# Reading an antibody interface on a four helix bundle

The surface this antibody covers is mostly helix: a long stretch near the target's C-terminus, part of a neighboring helix and the N-terminal tip. The target is a bacterial four helix bundle protein, and the binder is an Fv with a heavy chain (HC) and a light chain (LC). All structures and binding outcomes here are computed predictions, not assay results.

Target: MNKEDLKRRTKDYALRLIKLVGSLPKTQEGRIVGDQLLRSGTSTAANYRAACRARSKAEFIAKLGTVIEESDESLFWLEIIIESGIMKKELVESLLKETNEIISIMVTTRKSTINNK

Starting design: VH: EVQLVESGGGLVQPGGSLRLSCAASGFDLEAYGMNWVRQAPGKGLEWVGEILLAVLDGTTHYAESVKGRFTISRDDSKNSLYLQMNSLKTEDTAVYYCARDAVISRRPARYAVYMDPWGQGTTVTVSS VL: DIVMTQTPLSLSVTPGQPASISCKSSQSIVDIDGHTFLNWVLQKPGQSPQRLIYEVSNRFSGVPDRFSGSGSGTDFTLKISRVEAEDVGVYYCMQDFKHLTFGQGTKLEIK

A model of the two together, with the target as the first chain:
């Protein structure tokens, strides 16, 4: 999975999050949590795309930091959805797993880039 | 559940070759850095080499003691990691482990990298 | 290469007594974000290595609180406040700032 594949993977992740948010209960808590998750999840994809356009190693490292922050926030909102009972765990689990994998890839990529690997 | 299983160890003569395999389940191998670590009988752990995740072009690095003789590769279609060992020496006798570079959350937006899981190991004996 | 030096190489401890293991790195293992890449692993007899402590002082889930890590710069310590029978094995410090290197190991035995 190269950088182009990961751009596609993070975009697909954002599209899956849009679908999940559309399935949340039409309640105040569903709306508020959904808005937050949608913002952070789509920002994850957009910022990785921007990172791939970085003009320097320092810019790439910085933009990966932003991707990590946004994907970590998405992880938090998915956990809130499960733990609050807004949606059944079974319906959210695959996105939770994908969020963790995206975070892992970005963290490892950033660490290796910083350390000149 | 995430798991690594090594195979392909055995008895080989000095100067011979052997290929070790590490089968991954529960995660996409290409998405993580992977390591080979060995342990000679009665000795400590020694890093053998690594392959970086595919987004970093799968760059490999090796310990000086094996550089030029060992090659790490992966096959994404089989979700497997390989260690090709050539020009084997008696000092290469060891249990060989594969291990994944994993990530753990310490708190929001703060992450650390560590090795998890480790495989069970496969034994290579280089003897006349 | 970053050399990791452990002392002692062997410990024999009466159950219930404390144990302390020193690990020194030949150079700094702190990155630009302030992360200190010092980990501890335990290898119990006949088993593969298992995770114990990451980033100097953080216990993995399931690691008893009698284990504690400390240190800064190049000097690090693993302490066991009260050694139990299941703590027998070889303890390694390791760094992953650059490519991995391990200490020589400290064999912990029960008297």
């Amino acid at each position: 999975m190269n950088k182009e594949d990961l751009k596609r993977r993070t975009k697909d992740y954002a599209l899956r999050l849009i679908k999940l948010v559309g399935s949340l209960p039409k309640t105040q808590e569903g709306r508020i949590v959904g808005d937050q998750l949608l913002r952070s999840g789509t920002s994850t994809a957009a910022n990785y795309r921007a990172a791939c356009r970085a003009r320097s190693k320092a810019e790439f490292i910085a933009k990966l930091g932003t991707v990590i922050e946004e994907s970590d926030e998405s992880l938090f909102w998915l956990e809130i959805i499960i733990e609050s009972g807004i949606m059944k765990k079974e319906l959210v689990e695959s996105l939770l797993k994908e969020t963790n994998e995206i975070i892992s890839i970005m963290v490892t990529t950033r660490k290796s880039t910083i350390n000149n690997k | 559940e995430v798991q690594l299983v090594e195979s392909g160890g055995g008895l080989v003569q000095p100067g011979g070759s052997l290929r070790l395999s590490c089968a991954a389940s529960g995660f996409d191998l290409e998405a993580y850095g992977m390591n080979w670590v060995r342990q000679a009988p009665g000795k400590g752990l020694e890093w053998v080499g690594e392959i970086l995740l595919a987004v970093l072009d799968g760059t490999t690095h090796y310990a000086e003691s094996v550089k030029g003789r060992f090659t790490i590769s992966r096959d994404d279609s089989k979700n497997s990691l390989y260690l090709q060992m050539n020009s084997l020496k008696t000092e290469d006798t060891a249990v060989y482990y594969c291990a994944r570079d994993a990530v753990i959350s310490r708190r929001p937006a703060r992450y650390a990298v560590y090795m998890d899981p480790w495989g069970q190991g496969t034994t290579v004996t280089v003897s006349s | 290469d970053i050399v990791m030096t452990q002392t002692p190489l062997s410990l024999s401890v009466t159950p219930g007594q404390p144990a302390s293991i020193s690990c020194k790195s030949s150079q700094s293992i702190v990155d630009i974000d302030g992360h200190t890449f010092l980990n501890w692993v335990l290898q119990k007899p006949g088993q593969s290595p298992q995770r114990l402590i990451y980033e100097v002082s953080n216990r993995f889930s399931g690691v008893p609180d009698r284990f504690s890590g400390s240190g800064s710069g190049t000097d690090f310590t693993l302490k066991i406040s009260r050694v139990e029978a299941e703590d027998v094995g070889v303890y390694y410090c390791m760094q992953d700032f650059k490519h991995l290197t391990f200490g020589q190991g400290t064999k912990l035995e029960i008297k």

Numbering runs sequentially along each chain, and residues without HC or LC belong to the target. Each mutant is built from and compared with the incumbent, the best design so far.

## 1. HC leucine 56 to valine

Q: What does changing HC leucine 56 to valine do to binding?

A: Nothing notable; predicted binding holds steady, and the incumbent stays. Either side chain rests against Thr109 from CDR-H2. Elsewhere, HC Val55 loses its touch on Thr109, while HC Asp28 gains a salt bridge to Arg9.

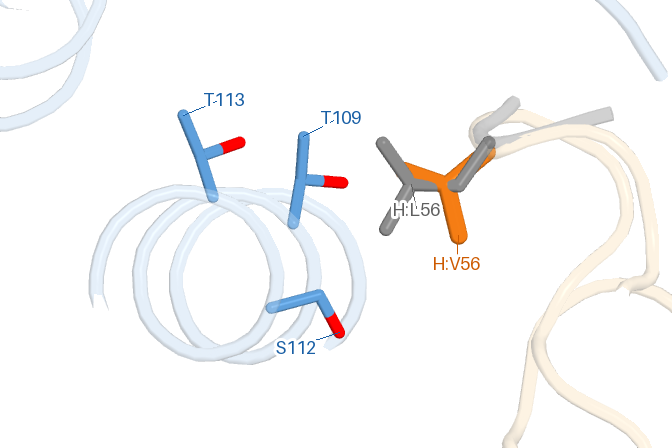
HC leucine 56 to valine, with the old side chain gray, the new one orange, and target Thr109, Ser112 and Thr113 blue. In every panel, a dashed line is a polar contact in that particular model; the text goes by what most predictions agree on, which may be fewer bonds.

## 2. HC alanine 31 to isoleucine

Q: Does changing HC alanine 31 to isoleucine hurt binding?

A: No, it is predicted to help greatly, and this mutant becomes the incumbent. In CDR-H1, alanine reaches only Ile105, whereas isoleucine also meets Glu101. The larger hydrophobic side chain probably covers the helix better, even though HC Tyr32 loses contact with Ser104.

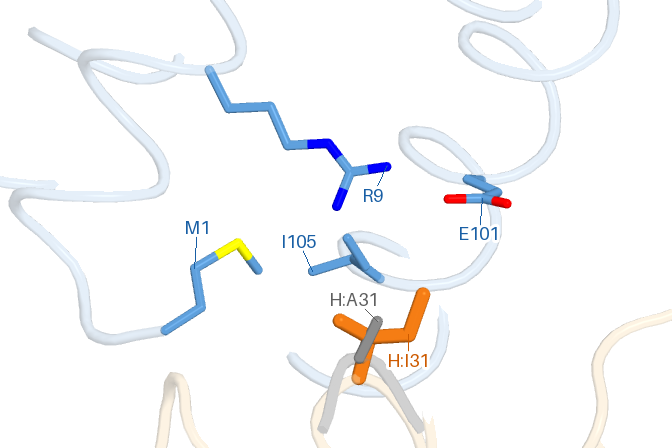
HC alanine 31 to isoleucine, beside target Glu101 and Ile105.

## 3. HC valine 103 to isoleucine

Q: Does the HC valine 103 to isoleucine mutant gain or lose affinity?

A: Neither; computed affinity is about the same, so valine stays. Isoleucine keeps this CDR-H3 position's contacts with Ser104 and Val107 and adds target Ile103, to no evident benefit.

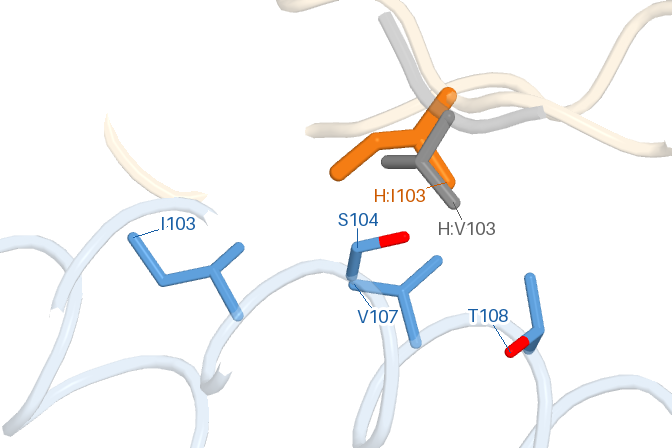
HC valine 103 to isoleucine, with target Ile103, Ser104 and Val107.

## 4. HC leucine 53 to serine

Q: Does changing HC leucine 53 to serine improve or worsen binding?

A: It worsens predicted binding sharply and is dropped. Leucine in CDR-H2 lies against Ile105 and Thr108, while small, polar serine finds no lasting partner. HC Val55 also loses Lys3 and Thr109, suggesting that leucine helps seat the whole loop.

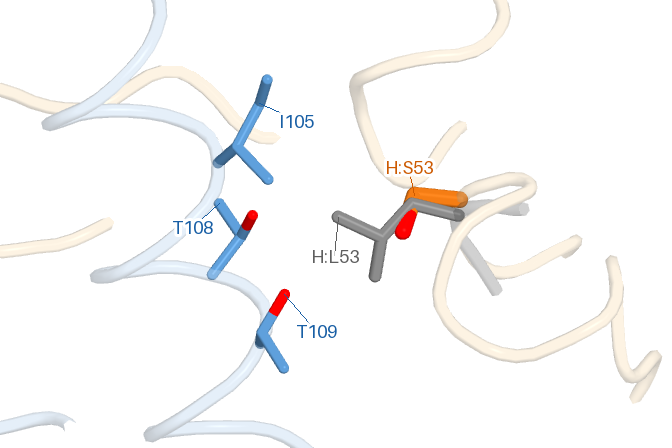
HC leucine 53 to serine, near target Ile105, Thr108 and Thr109.

## 5. HC isoleucine 31 to proline

Q: What is the net effect of changing HC isoleucine 31 to proline?

A: A large loss in predicted binding, so isoleucine stays against Glu101 and Ile105. The mutant cannot be placed reliably on the target, leaving its contacts unknown. Proline's ring may both distort the loop and cover less of the helix.

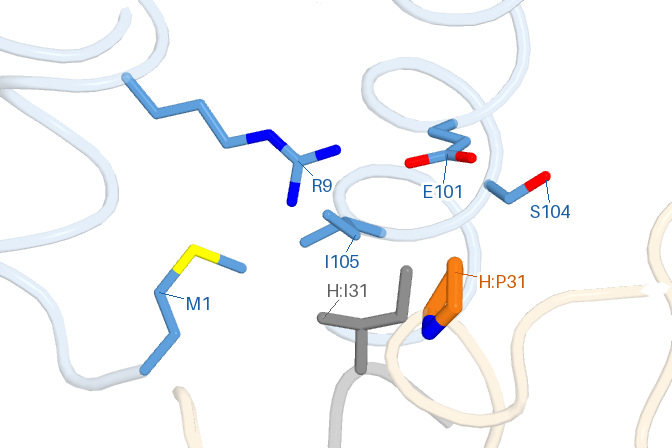
HC isoleucine 31 to proline, with target Glu101, Ser104 and Ile105.

## 6. HC valine 103 to methionine

Q: Does the HC valine 103 to methionine mutant hold on as well as before?

A: No, it is predicted to hold less well and is set aside. Methionine adds target Ile103 to valine's Ser104 and Val107, just as isoleucine does, so the contacts alone do not explain the loss. A compact, branched side chain may fit better than a flexible one.

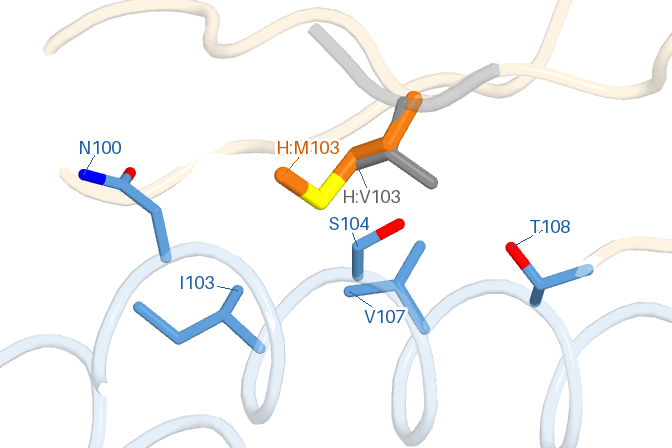
HC valine 103 to methionine, beside target Ile103, Ser104 and Val107.

## 7. HC isoleucine 31 to threonine

Q: What does changing HC isoleucine 31 to threonine do to binding?

A: It greatly weakens modelled binding, and the incumbent stands. Like alanine, threonine touches Ile105 but misses Glu101. Branching alone seems insufficient without isoleucine's hydrophobic bulk.

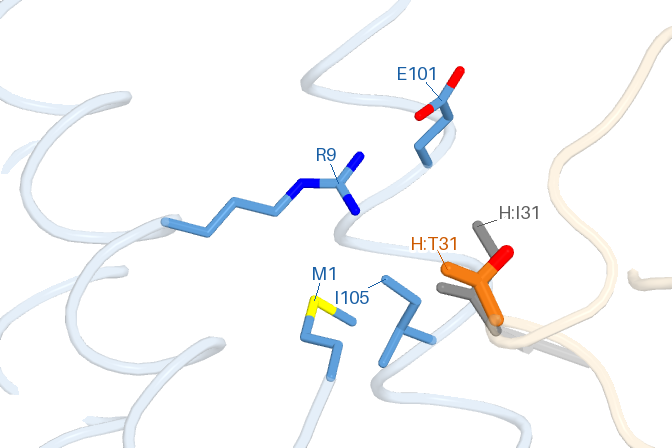
HC isoleucine 31 to threonine, near target Glu101 and Ile105.

## 8. HC tyrosine 111 to lysine

Q: Does changing HC tyrosine 111 to lysine hurt binding?

A: Yes, predicted binding suffers badly, so tyrosine stays. From CDR-H3, it nestles against target Ile68, Asp72, Ile103 and Val107 and hydrogen bonds to Asp72. The lysine mutant yields no trustworthy arrangement of the complex. A flexible, charged chain is probably a poor substitute for a ring spanning two helices.

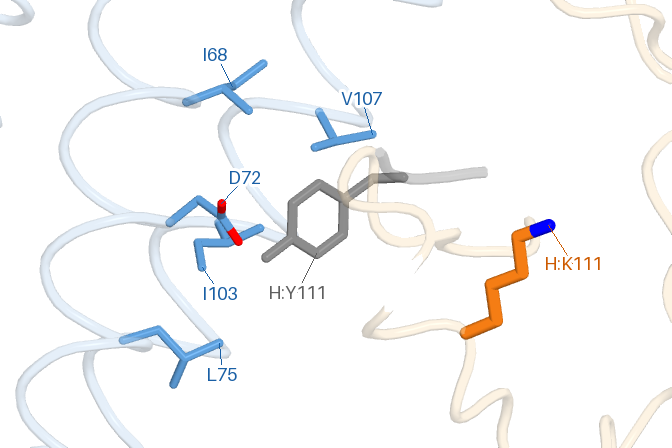
HC tyrosine 111 to lysine, laid onto the earlier design's pose, with target Ile68, Asp72, Ile103 and Val107.

## 9. HC glutamate 50 to isoleucine

Q: Does the HC glutamate 50 to isoleucine mutant gain or lose affinity?

A: It loses a great deal of predicted affinity and is dropped. Glutamate in CDR-H2 lies against Lys117 and forms a salt bridge with it; isoleucine makes no stable contact. The lost charge pair may contribute, though effects within the antibody could matter too.

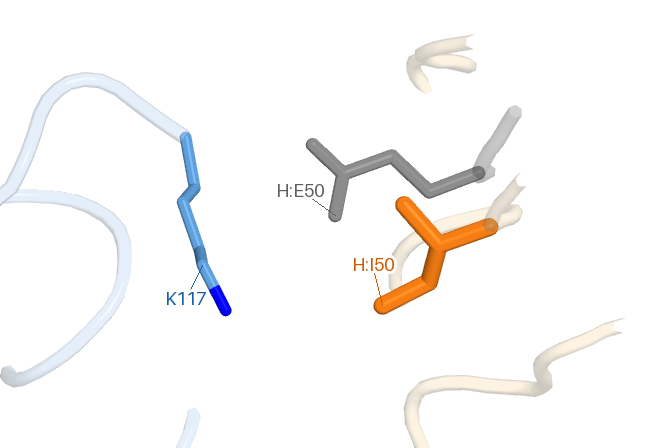
HC glutamate 50 to isoleucine, with target Lys117.

## 10. HC serine 105 to arginine

Q: Does changing HC serine 105 to arginine improve or worsen binding?

A: It improves predicted binding, giving a new incumbent. Serine in CDR-H3 has no consistent partner, but arginine reaches Asp72 to form a salt bridge. HC Ala109 also settles against Glu69 and Asp72, with a backbone hydrogen bond to the latter. A long, positive side chain appears to suit this acidic patch.

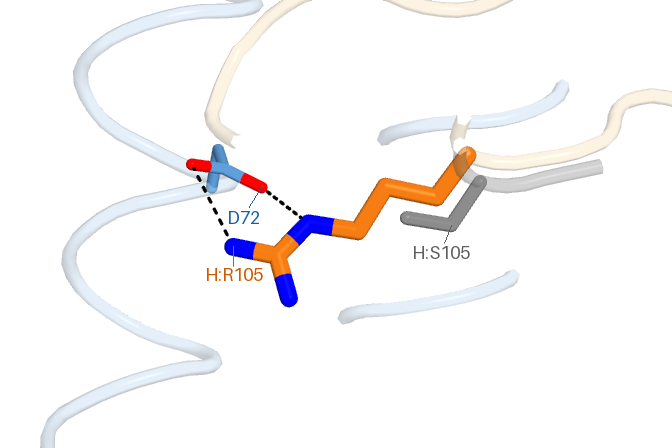
HC serine 105 to arginine, with target Asp72.

## 11. LC phenylalanine 97 to tyrosine

Q: What is the net effect of changing LC phenylalanine 97 to tyrosine?

A: No net effect is predicted, and phenylalanine stays. This CDR-L3 position trades a backbone hydrogen bond to Asn115 for packing against the same residue. The added hydroxyl seems to offer little.

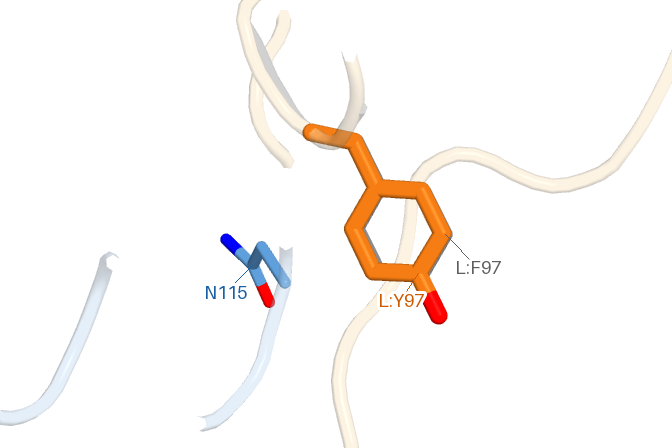
LC phenylalanine 97 to tyrosine, beside target Asn115.

## 12. HC valine 103 to lysine

Q: Does the HC valine 103 to lysine mutant hold on as well as before?

A: No, its predicted hold is far weaker, so valine remains. Lysine keeps Ser104 and Val107, adds target Ile103 and even hydrogen bonds to Ser104. Those gains are probably outweighed by the cost of confining a long, charged side chain against a largely nonpolar surface.

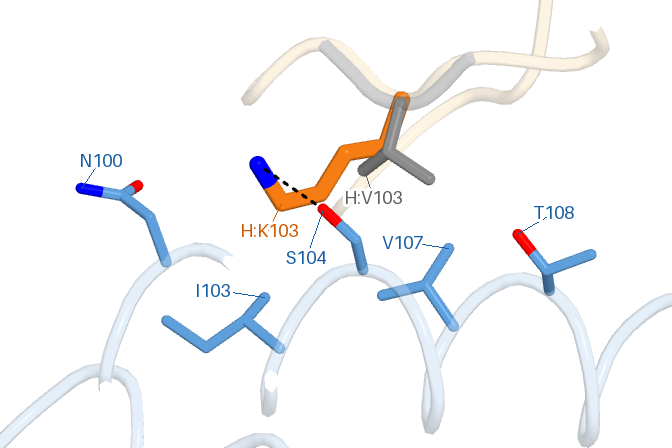
HC valine 103 to lysine, near target Ile103, Ser104 and Val107.

## 13. HC leucine 52 to tryptophan

Q: What does changing HC leucine 52 to tryptophan do to binding?

A: Very little in the prediction, and the incumbent stands. This CDR-H2 position exchanges Lys117 for Ser112 and Asn116. HC Glu50 also loses its salt bridge to Lys117 with no net penalty, so that bridge alone may not explain mutant 9.

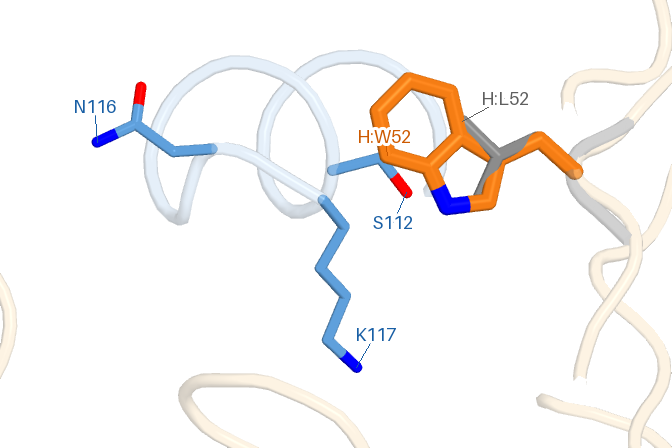
HC leucine 52 to tryptophan, with target Ser112, Asn116 and Lys117.

## 14. HC leucine 56 to glutamate

Q: Does changing HC leucine 56 to glutamate hurt binding?

A: No, computed binding is essentially unchanged, and leucine is kept. Glutamate still leans on Thr109 and adds a hydrogen bond to Ser112, while HC Val55 loses Thr109. The position may be exposed enough to tolerate a charge.

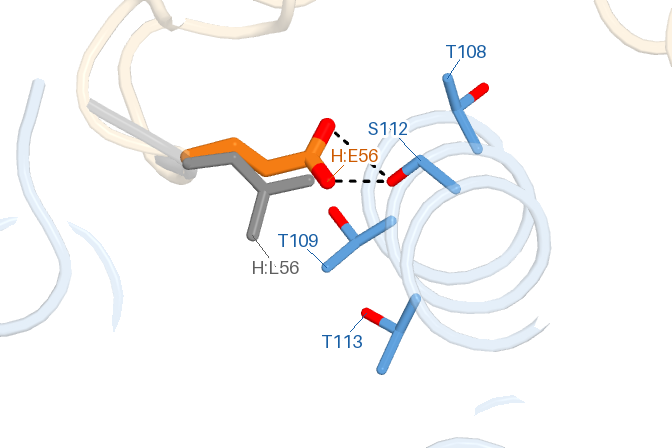
HC leucine 56 to glutamate, beside target Thr109 and Ser112.

## 15. HC glycine 33 to asparagine

Q: Does the HC glycine 33 to asparagine mutant gain or lose affinity?

A: It gains predicted affinity and becomes the incumbent. Glycine in CDR-H1 only grazes Thr108; asparagine sits against it and hydrogen bonds to Ser112. The amide plausibly fills a gap beside these two polar residues. Elsewhere, HC Arg105 gains a salt bridge to Glu79, and HC Glu50 stops packing against Lys117.

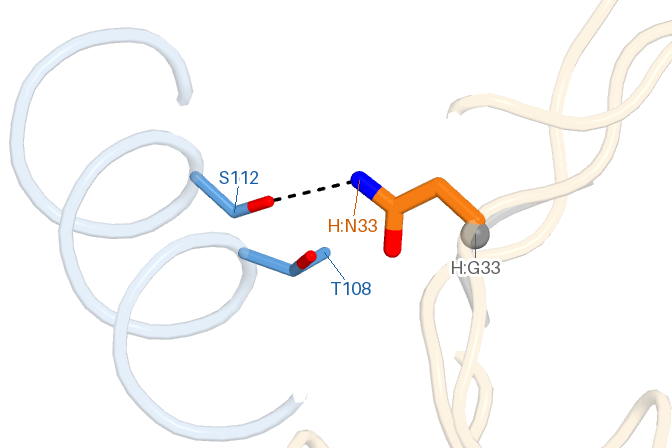
HC glycine 33 to asparagine, with target Thr108 and Ser112.

## 16. HC alanine 109 to glycine

Q: Does changing HC alanine 109 to glycine improve or worsen binding?

A: Neither; the prediction looks neutral, so alanine stays. Both versions of this CDR-H3 residue hydrogen bond to Asp72 through the backbone, which likely makes the methyl group dispensable.

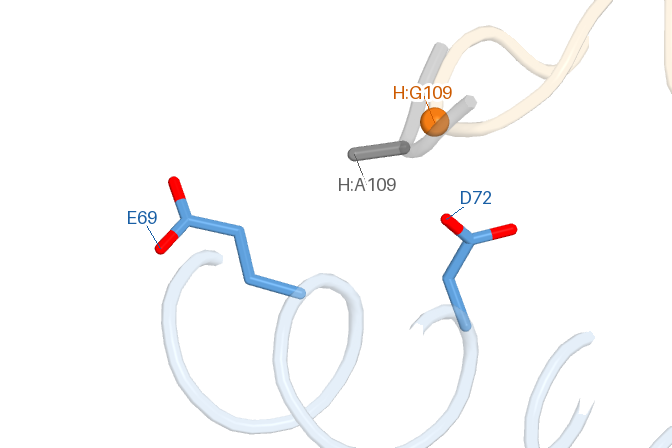
HC alanine 109 to glycine, near target Glu69 and Asp72.

## 17. HC leucine 52 to isoleucine

Q: What is the net effect of changing HC leucine 52 to isoleucine?

A: None to speak of in modelled binding, and the incumbent remains. Leucine now only brushes Ser112, whereas isoleucine rests against Lys117, and HC Asn33 loses its packing against Thr108. As with tryptophan, contacts shift without an evident advantage.

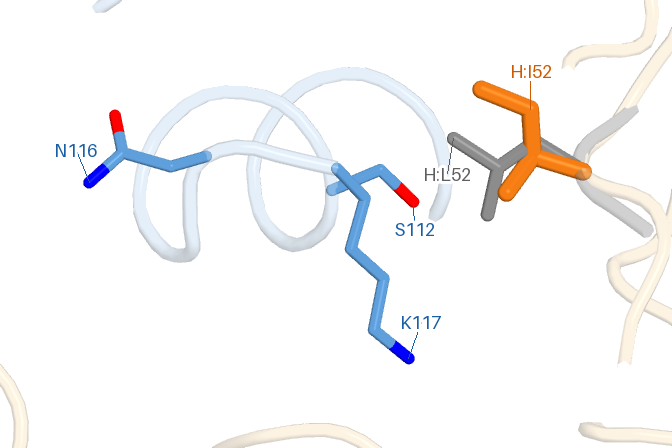
HC leucine 52 to isoleucine, with target Ser112, Asn116 and Lys117.

## The resulting design

The best design overall is mutant 15, predicted to bind far better than the start. It carries HC alanine 31 to isoleucine, HC serine 105 to arginine and HC glycine 33 to asparagine, and its interface is modelled with confidence.

Final design: VH: EVQLVESGGGLVQPGGSLRLSCAASGFDLEIYNMNWVRQAPGKGLEWVGEILLAVLDGTTHYAESVKGRFTISRDDSKNSLYLQMNSLKTEDTAVYYCARDAVIRRRPARYAVYMDPWGQGTTVTVSS VL: DIVMTQTPLSLSVTPGQPASISCKSSQSIVDIDGHTFLNWVLQKPGQSPQRLIYEVSNRFSGVPDRFSGSGSGTDFTLKISRVEAEDVGVYYCMQDFKHLTFGQGTKLEIK

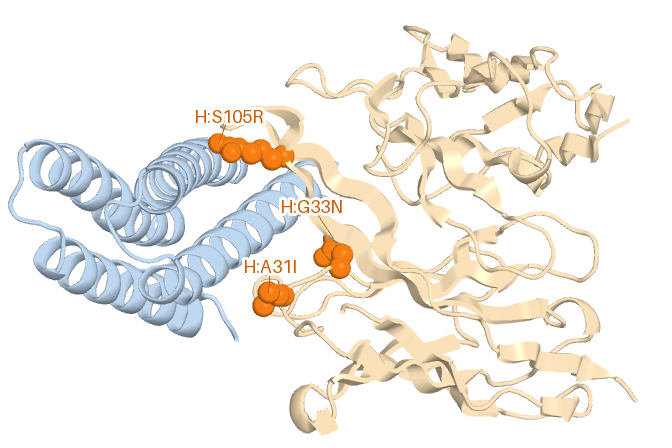
The whole final complex, with the target pale blue, the binder pale orange and side chains that differ from the start as orange spheres.

## What this target wants

Along the C-terminal helix, the predictions favor well-fitted hydrophobic side chains: HC Ile31 and HC Leu53 around Ile105, a compact valine or isoleucine at HC position 103 over Ser104 and Val107, and aromatic HC Tyr111 reaching across to Ile68 and Asp72.

Around that core, they favor matched polar partners: HC Asn33 for Thr108 and Ser112, and positive HC Arg105 for Asp72 and Glu79. HC Glu50 is worth keeping, although it has no steady target contact in the final model. LC Asp33 and LC Asp96 pair with Arg110 and Lys111, but no mutant tests them.

HC positions 52, 56 and 109 and LC position 97 tolerate the changes tried. For predicted binding, avoid alanine, threonine or proline at HC position 31, serine in place of HC Leu53, isoleucine in place of HC Glu50 and lysine in place of HC Tyr111. Avoid methionine and especially lysine at HC position 103 too, even though both touch more of the target than valine does.